The chemical problem at this site was how to cover a helical surface on which greasy and aromatic side chains sat among charged ones, with acidic residues in a loop alongside. A binder had to bury the former without leaving the latter stranded from water or a partner. The target was an SCP2 domain-containing protein from Bacillota, and the binder was a nanobody. Every structure and outcome here came from computer prediction, and none was measured in an experiment.

Target sequence: MTPDGATGSVTADDLTAILEDFKERANENRIVRKMLKDWTRNIQVTATDLGRVWTIVVDNGTVLRIAAGPVEPRHVHIQSDAEALAGIFRGEKNPVEEFSKGNLKFTGSARDEMRIDAVIQYIWDD

Starting nanobody: QVQLQESGGGLVQPGGSLRLSCAASGTTIIRHLMGWYRQAPGKERELVASIVGTDFPYYAESVEGRFTISRDNVKNTLYLQMNSLKPEDTAMYYCRDHYTRSWGQGTQVTVSS

Backbone model:
């Protein structure tokens, strides 16, 4: 393992489990469900160091599934290494801060970016 | 260190208006998910309104149409405009910065004839 490395020990299976847990938390959170109401998006997540892609499929307030691979149309694209993605979707890293540091690339509308950031902040709010 | 200082509470008659302020120091709140919560005696603290940037206000059903959340990024201050106040709005109101997980000390709003 690289001691300073972005690719550490986080595997594709780890990220799948993290995204599935994130989905369950989003669907159980009443405020998040309201924030996603009338919002339908395919959010593609790429772990750049693993060469792997998932899609968070959101349909009108519900995260329906975590797809293995791309789902068209792509509305949002989040790109980072596996360790950063794991930290973000576990609520251990702040996505806005990671973006500011150049550790995360976001492609999509600013409004979608802010909504996703808010959802993550609400899911992991202690 | 992050501090949130609420102000603007007080005693008001039903139908009246108040504007609450939450001045932040030790952090810049521009990108933060900010919220107003309230707690009446013997009840759990509840979210009243929240906002990210200018585009994503959320309002509890009980206050929608009567309350408006906003921010002034120059003053680093969050606001809650409360119109058409009802006795049921009586509570201690708290500001929260969700990013820093900080709370203010609260400001009392009492709606009574």
């Amino acid at each position: 393992m690289t001691p300073d490395g972005a690719t550490g020990s986080v595997t594709a299976d780890d990220l799948t489990a993290i995204l599935e847990d994130f989905k369950e938390r989003a669907n159980e959170n009443r405020i998040v469900r309201k924030m996603l109401k009338d919002w339908t998006r395919n959010i593609q997540v790429t772990a750049t160091d693993l060469g792997r892609v998932w899609t968070i499929v959101v349909d009108n307030g519900t995260v329906l599934r975590i797809a293995a691979g791309p789902v068209e149309p792509r509305h949002v694209h989040i790109q980072s290494d596996a360790e950063a993605l794991a930290g973000i979707f576990r609520g251990e890293k702040n996505p806005v801060e990671e973006f500011s540091k150049g550790n995360l690339k976001f492609t999509g509308s600013a409004r979608d970016e802010m909504r996703i950031d808010a959802v993550i902040q609400y899911i992991w709010d202690d | 260190q992050v501090q949130l200082q609420e102000s603007g509470g007080g005693l008001v008659q039903p139908g009246g208006s108040l504007r609450l302020s939450c001045a932040a120091s030790g952090t810049t709140i521009i990108r933060h998910l900010m919220g107003w919560y309230r707690q009446a005696p013997g009840k759990e603290r509840e979210l009243v309104a929240s906002i990210v940037g200018t585009d994503f206000p959320y309002y509890a059903e009980s206050v929608e149409g009567r309350f408006t959340i906003s921010r002034d990024n120059v003053k680093n201050t969050l606001y809650l405009q409360m119109n058409s106040l009802k006795p049921e709005d009586t509570a201690m109101y708290y500001c929260r910065d969700h990013y820093t997980r900080s709370w203010g000390q609260g400001t009392q709003v009492t709606v009574s004839s």

Numbering runs straight along each chain, not by an antibody scheme. In the starting model, the nanobody's CDR1 loop lay against target Gln121 and Tyr122, CDR2 covered the area around target Met114, and CDR3 reached target Asp125 and Asp126. Each candidate was compared with the parent sequence, meaning the best design up to that point.

The first candidate put leucine in place of Asp55 in CDR2, which rested against target Arg111, and lysine in place of Arg101 in CDR3, which formed a salt bridge with target Asp126. Predicted affinity was higher, and both edits were carried forward. Leu55 touched target Met114 as well as Arg111, while Lys101 kept the bridge. Extra nonpolar contact was a plausible reason, though neither edit was tested alone.

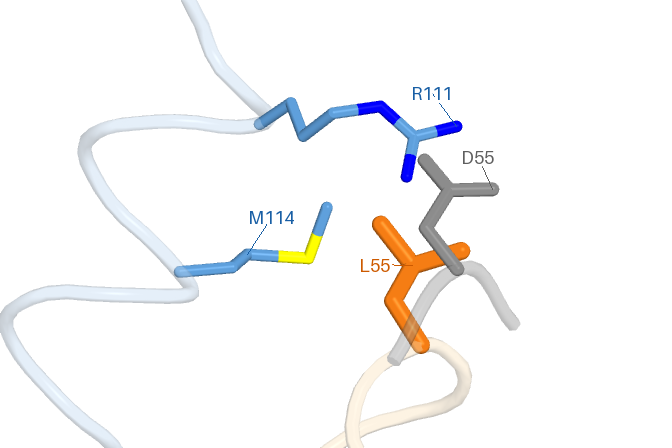
Leucine in place of Asp55 beside target Arg111 and Met114, with the old side chain gray, the new one orange and target residues blue. Only one of the repeated predictions is pictured each time, with dashes for its possible hydrogen bonds; the discussion ignores those that don't recur across predictions.

Next came leucine in place of Phe56, whose CDR2 ring lay against target Met35, Met114 and Arg115, with arginine in place of Tyr99, a CDR3 hydrogen-bond partner of target Glu97. The pair was predicted to be severely damaging. No reliable binding arrangement emerged, so there were no new contacts to inspect. Losing a broad ring against two methionines was one possible cause.

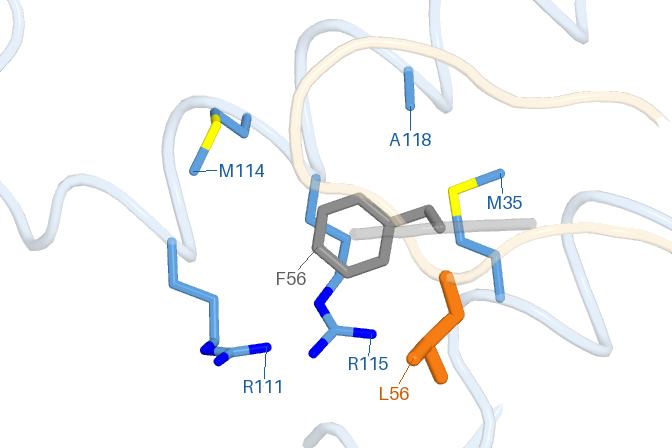
Leucine in place of Phe56, overlaid on the parent's pose, near target Met35, Met114 and Arg115.

Serine in place of Leu33 was combined with glutamine in place of Tyr58. Leu33, in CDR1, contacted target Gln121, Tyr122 and Asp125 and hydrogen-bonded to Gln121 through its backbone; Tyr58, in CDR2, leaned on target Ile31 and Lys34. Predicted affinity was far lower, and the model could not place the nanobody with confidence. Both edits removed hydrophobic surface, so either might have been responsible.

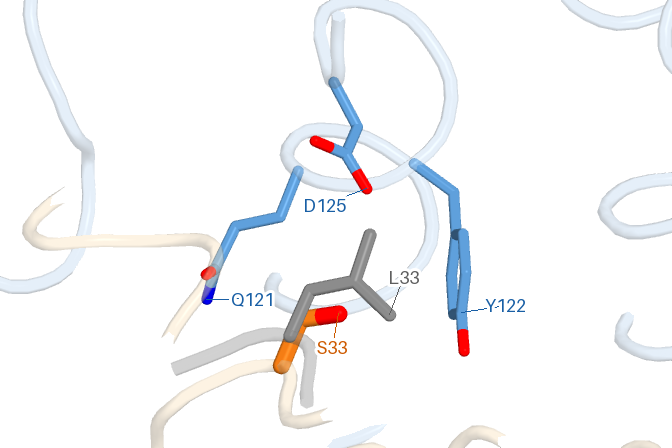
Serine in place of Leu33, with target Gln121, Tyr122 and Asp125.

Another candidate had tyrosine in place of Arg31, glutamine in place of Leu33, valine in place of Leu55 and serine in place of Tyr99. Arg31, in CDR1, had salt bridges to target Glu113 and Asp117 and a backbone hydrogen bond to Gln121. The other three met target Tyr122, Met114 and Glu97, respectively. The set was predicted to be very damaging and gave no dependable pose. A polar group at position 33 was again a suspect, but only one of several.

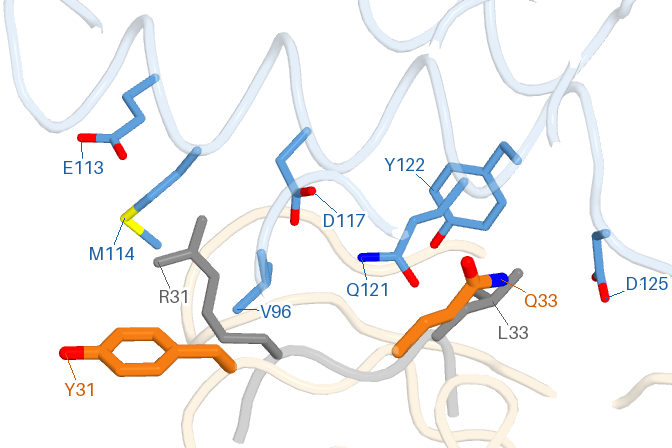
Glutamine in place of Leu33 and tyrosine in place of Arg31, near target Glu113, Asp117, Gln121 and Tyr122.

Leucine in place of Phe56, the ring on the target's methionines, was then paired with isoleucine in place of Lys101, the partner of target Asp126. This brought much lower predicted affinity and an uncertain docking position. Isoleucine could not form a salt bridge, so the loss of charge could not be separated from the loss of the ring.

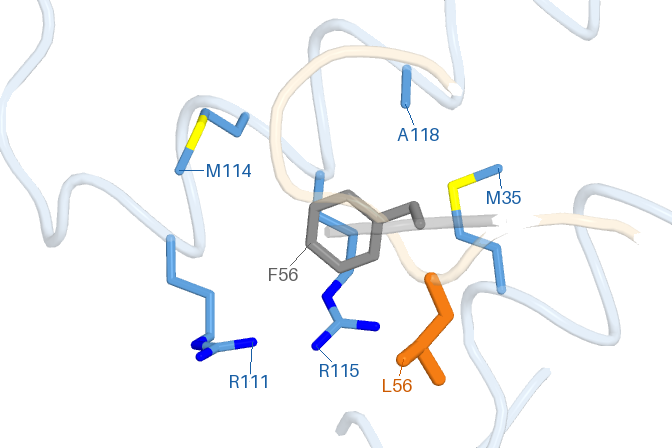
Leucine in place of Phe56, superimposed on the parent's pose, with target Met35, Arg111, Met114 and Arg115.

Those two edits were also tried alongside phenylalanine in place of Leu33 and leucine in place of Val52. Like Leu33, this CDR2 valine touched target Gln121 and Tyr122, and it also met Ala118. The prediction was again heavily damaging, with no credible complex. The larger side chains evidently offered no rescue, but their own effects stayed hidden.

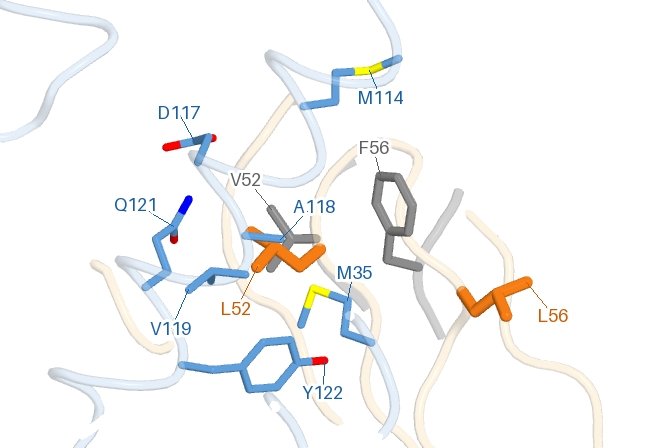
Leucine in place of both Val52 and Phe56, laid onto the parent's pose, near target Met114, Ala118, Gln121 and Tyr122.

The following candidate used tyrosine in place of Arg31, which bridged to target Glu113 and Asp117, and glycine in place of His98, which hydrogen-bonded from CDR3 to target Asp125. The edits were predicted to be tolerated, with about the same affinity, and the parent sequence stayed. Tyr31 met target Val96 and kept the backbone bond to Gln121, while Gly98 only grazed Asp125. Nanobody Arg96 gained a salt bridge to Asp125 and Lys101 bonded to the backbone of target Trp124, although framework Glu64 lost its bridge to target Lys34. Gains and losses may have cancelled.

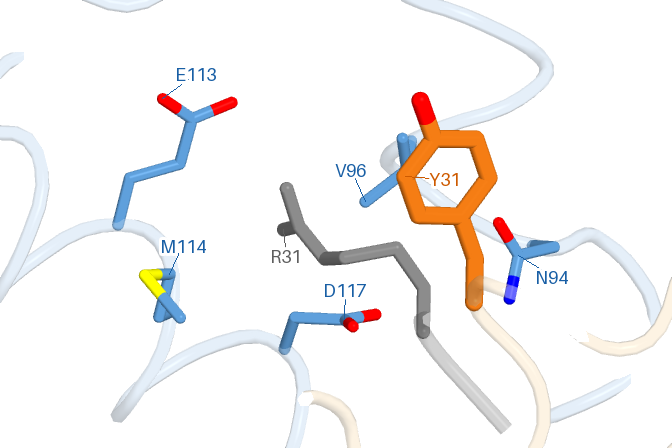
Tyrosine in place of Arg31, with target Val96, Glu113 and Asp117.

Glycine in place of both Ser50 and Leu55 came with arginine in place of Phe56 and histidine in place of Tyr99. Ser50, in CDR2, hydrogen-bonded to target Tyr122, Leu55 and Phe56 covered target Met114, and Tyr99 bonded to target Glu97. Predicted affinity fell steeply, and no convincing pose remained. Stripping CDR2 of side chains while adding positive charge near target Arg111 and Arg115 could have explained it.

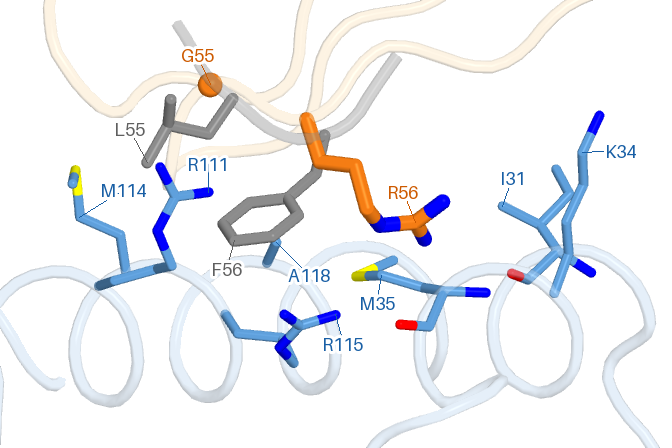
Arginine in place of Phe56 and glycine in place of Leu55, on the parent's pose, near target Arg111, Met114 and Arg115.

Then came glycine in place of Arg31, arginine in place of His32, glycine in place of His98 and arginine in place of Tyr99. The old residues had, in order, bridged to target Glu113 and Asp117, brushed Gln121, bonded to Asp125 and bonded to Glu97. The combination was predicted to be advantageous and became the parent sequence. Gly31 kept the backbone bond to target Gln121, and the other three made only marginal contact. Nanobody Arg96 again paired with target Asp125, perhaps because Gly98 left room. The contacts did not fully explain the gain, but the old side chains were apparently dispensable.

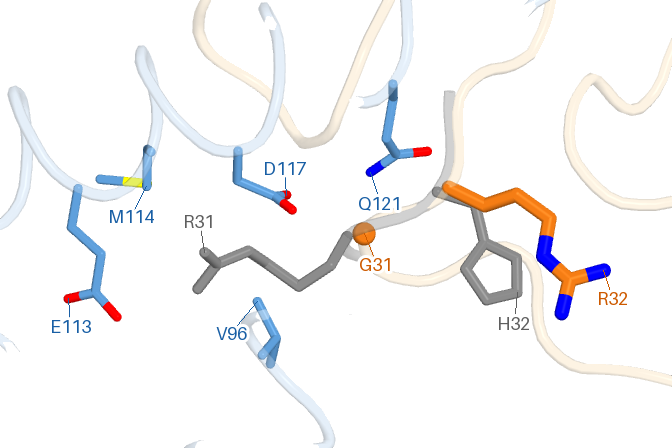
Glycine in place of Arg31 and arginine in place of His32, near target Glu113, Asp117 and Gln121.

Tyrosine in place of Phe56 and glutamate in place of Tyr58 altered the rings lying on the target's methionines and on target Ile31 and Lys34. Predicted affinity was far lower. Yet Tyr56 kept its contacts and added a hydrogen bond to target Arg115, while Glu58 still touched Ile31 and formed a salt bridge with Lys34. The new bonds may not have repaid the cost of taking polar groups out of water beside nonpolar residues.

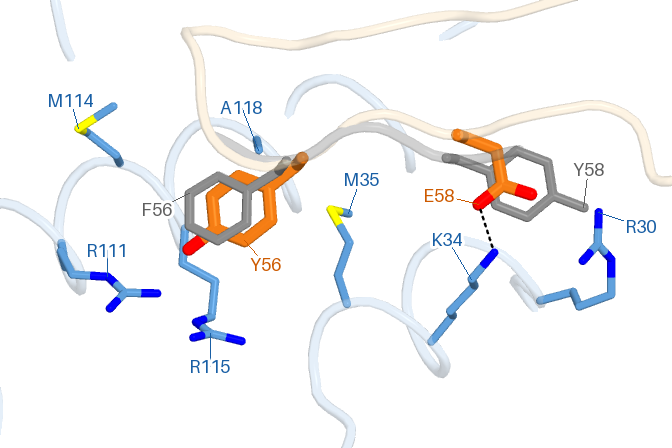
Tyrosine in place of Phe56 and glutamate in place of Tyr58, with target Lys34, Met35, Met114 and Arg115.

Asparagine in place of Gly53, a CDR2 residue with no consistent target contact, was tested with serine in place of Gly98, which just reached target Asp125. Together they were predicted to be advantageous, and both were kept. Asn53 lay against target Met114 and hydrogen-bonded to its backbone, Ser98 bonded to Asp125, and Phe56 gained contact with target Arg111. Compact polar side chains seemed to find partners here without displacing their neighbors.

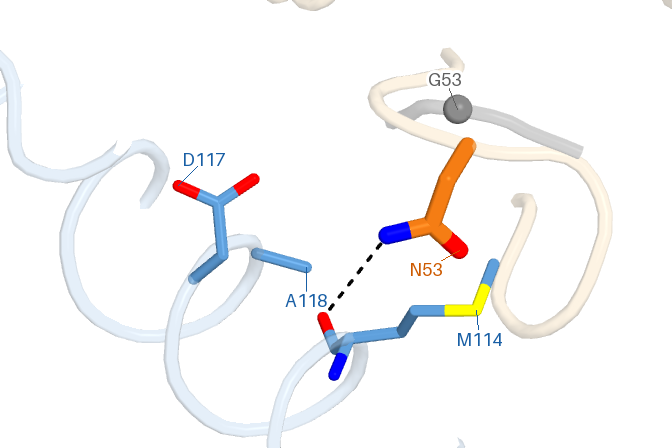
Asparagine in place of Gly53, beside target Met114, Asp117 and Ala118.

A further candidate carried lysine in place of Arg32, leucine in place of both Ser50 and Asn53, and phenylalanine in place of Leu55. Arg32 skimmed target Gln121, Ser50 bonded to Tyr122, and Asn53 and Leu55 met Met114. The result was predicted to be strongly damaging, with no trustworthy placement. The leucines could not supply the side-chain hydrogen bonds, and the added bulk may have crowded CDR2.

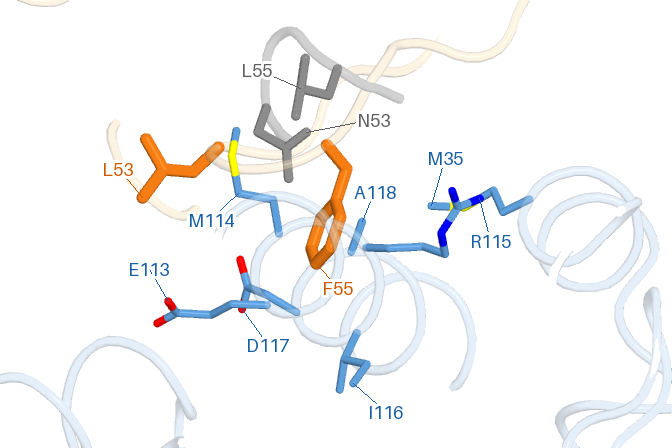
Phenylalanine in place of Leu55 and leucine in place of Asn53, overlaid on the parent's pose, near target Met114, Arg115 and Ala118.

Arginine went in place of both Val52, which sat against target Ala118, Gln121 and Tyr122, and Ser98, which bonded to target Asp125. Predicted affinity dropped sharply. Arg52 formed a salt bridge with target Asp117 and Arg98 with Asp125, but nanobody Gly31 and Leu33 lost their backbone bonds to target Gln121, and Arg96 lost its bridge. The long side chains probably reached their partners at the expense of the overall fit.

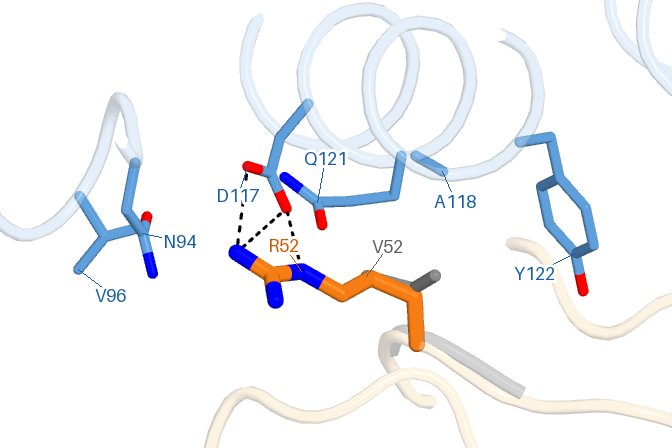
Arginine in place of Val52, with target Asp117, Ala118, Gln121 and Tyr122.

Tyrosine in place of Val52 changed that same contact with target Ala118, Gln121 and Tyr122 on its own. It was predicted to be damaging, though less so than the arginine pair. The ring lay against target Met114, Asp117 and Ala118 and hydrogen-bonded to Asp117. Despite some new CDR3 contacts, Asn53 lost its hold on Met114 and Leu33 no longer touched target Asp125, suggesting that the ring was too large for this spot.

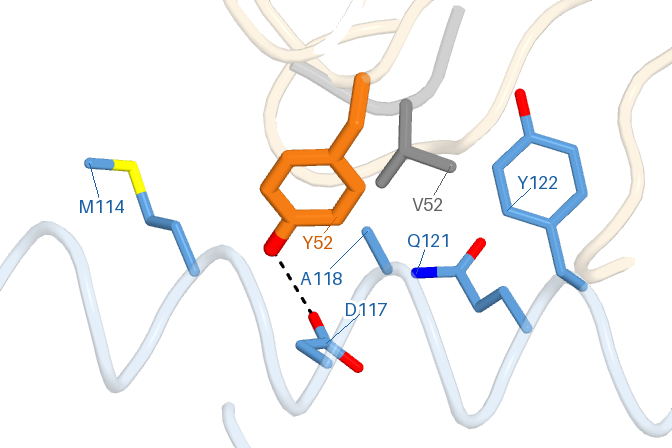
Tyrosine in place of Val52, among target Met114, Asp117, Ala118 and Tyr122.

Phenylalanine in place of Asn53 and lysine in place of Ser98 replaced the hydrogen-bond partners of the target's Met114 backbone and Asp125. This candidate had much lower predicted affinity. Phe53 touched target Met114 and Asp117, and Lys98 touched Asp125, but neither hydrogen bond survived and nanobody Arg96 lost its salt bridge. As with arginine, a long positive side chain at position 98 may have competed with Arg96.

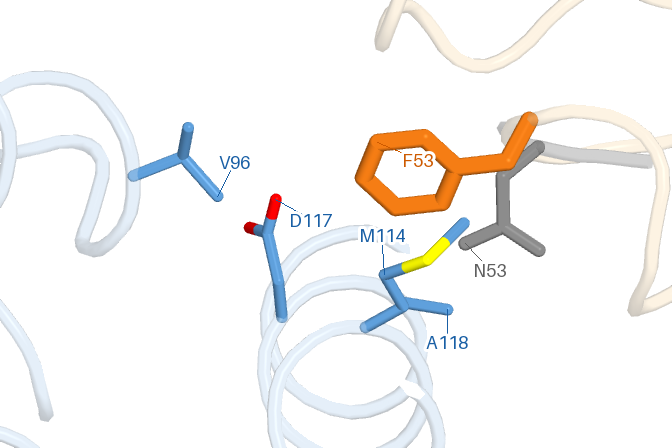
Phenylalanine in place of Asn53, near target Met114, Asp117 and Ala118.

Phenylalanine in place of Tyr58 removed just the hydroxyl from a residue that hydrogen-bonded to target Arg30 and rested on Ile31 and Lys34. Predicted affinity was essentially unchanged, and the parent sequence kept its tyrosine. Phe58 lost the hydrogen bond but preserved both other contacts, so the ring appeared to be the useful part.

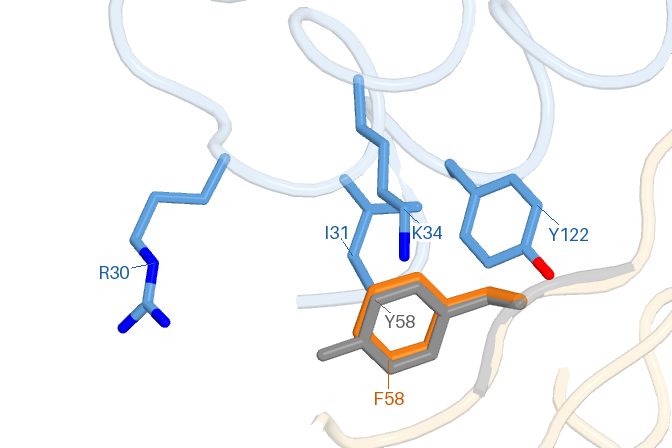
Phenylalanine in place of Tyr58, with target Arg30, Ile31 and Lys34.

Proline in place of Thr54 changed a CDR2 position that had no lasting contact with the target. The edit was predicted to be advantageous and was adopted. Pro54 made no steady contact either, so contacts did not account for the gain. Proline restricts backbone rotation and may have steadied the loop between Asn53 and Leu55.

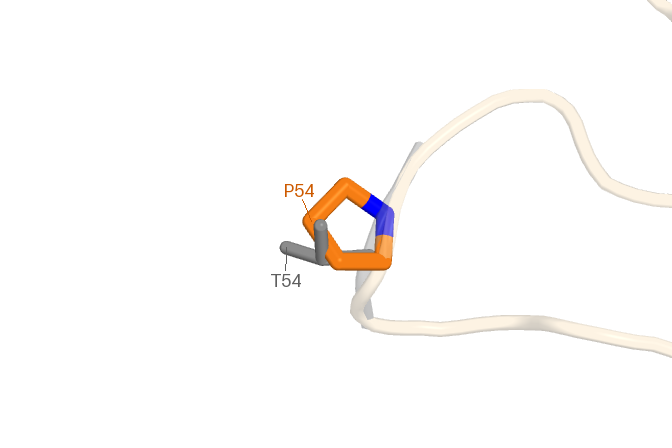
Proline in place of Thr54, with no target residue close enough to be drawn.

Tryptophan in place of Leu33 enlarged the side chain lying against target Gln121, Tyr122 and Asp125. This single edit was predicted to be highly damaging. Trp33 kept the backbone bond to Gln121 and still touched Tyr122 and Asp125, but nanobody Arg96, Ser98 and Lys101 lost their salt bridges or hydrogen bonds to the target's acidic loop. The bulky ring probably pushed CDR3 out of position.

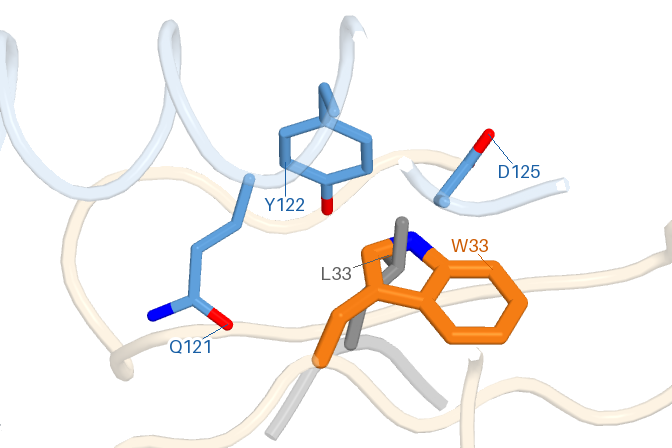
Tryptophan in place of Leu33, beside target Gln121, Tyr122 and Asp125.

The best design overall was the parent sequence that acquired Pro54, and it also carried Gly31, Arg32, Asn53, Leu55, Ser98, Arg99 and Lys101. Its predicted affinity was far higher than that of the start, and its interface was modelled with confidence.

Final nanobody: QVQLQESGGGLVQPGGSLRLSCAASGTTIIGRLMGWYRQAPGKERELVASIVNPLFPYYAESVEGRFTISRDNVKNTLYLQMNSLKPEDTAMYYCRDSRTKSWGQGTQVTVSS

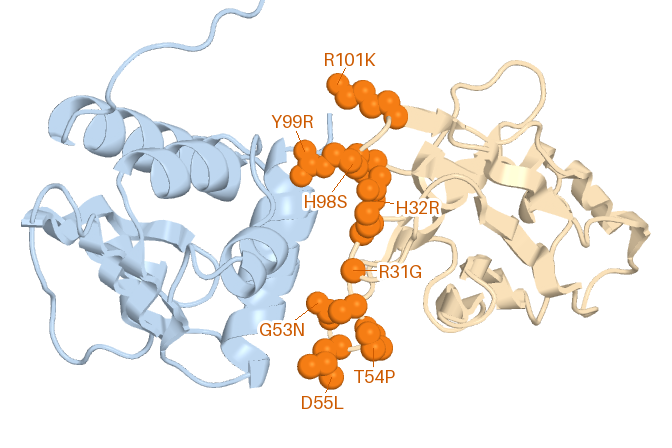
The final complex, with the target pale blue, the nanobody pale orange and side chains that differ from the start shown as orange spheres.

Against this target, the predictions favored modest side chains around target Ala118, Gln121 and Tyr122: nanobody Leu33 and Val52 for nonpolar contact, Ser50 for hydrogen bonding, and backbone bonds from positions 31 and 33. Around target Met114 they favored Leu55 and Phe56, with Asn53 bonding to the target backbone and proline at position 54. Position 58 did equally well with tyrosine or phenylalanine against target Ile31 and Lys34. Target Asp125 and Asp126 were best served by Arg96 and Lys101, with a small residue such as serine at position 98.

The predictions argued most directly against large rings at positions 33 and 52. Replacing Phe56, making Leu33 polar, removing the ring at 58 and placing a long positive residue at 98 also fared badly, though always in company with other edits. New salt bridges and hydrogen bonds were poor guides by themselves, and were best avoided when they came at the cost of the existing fit.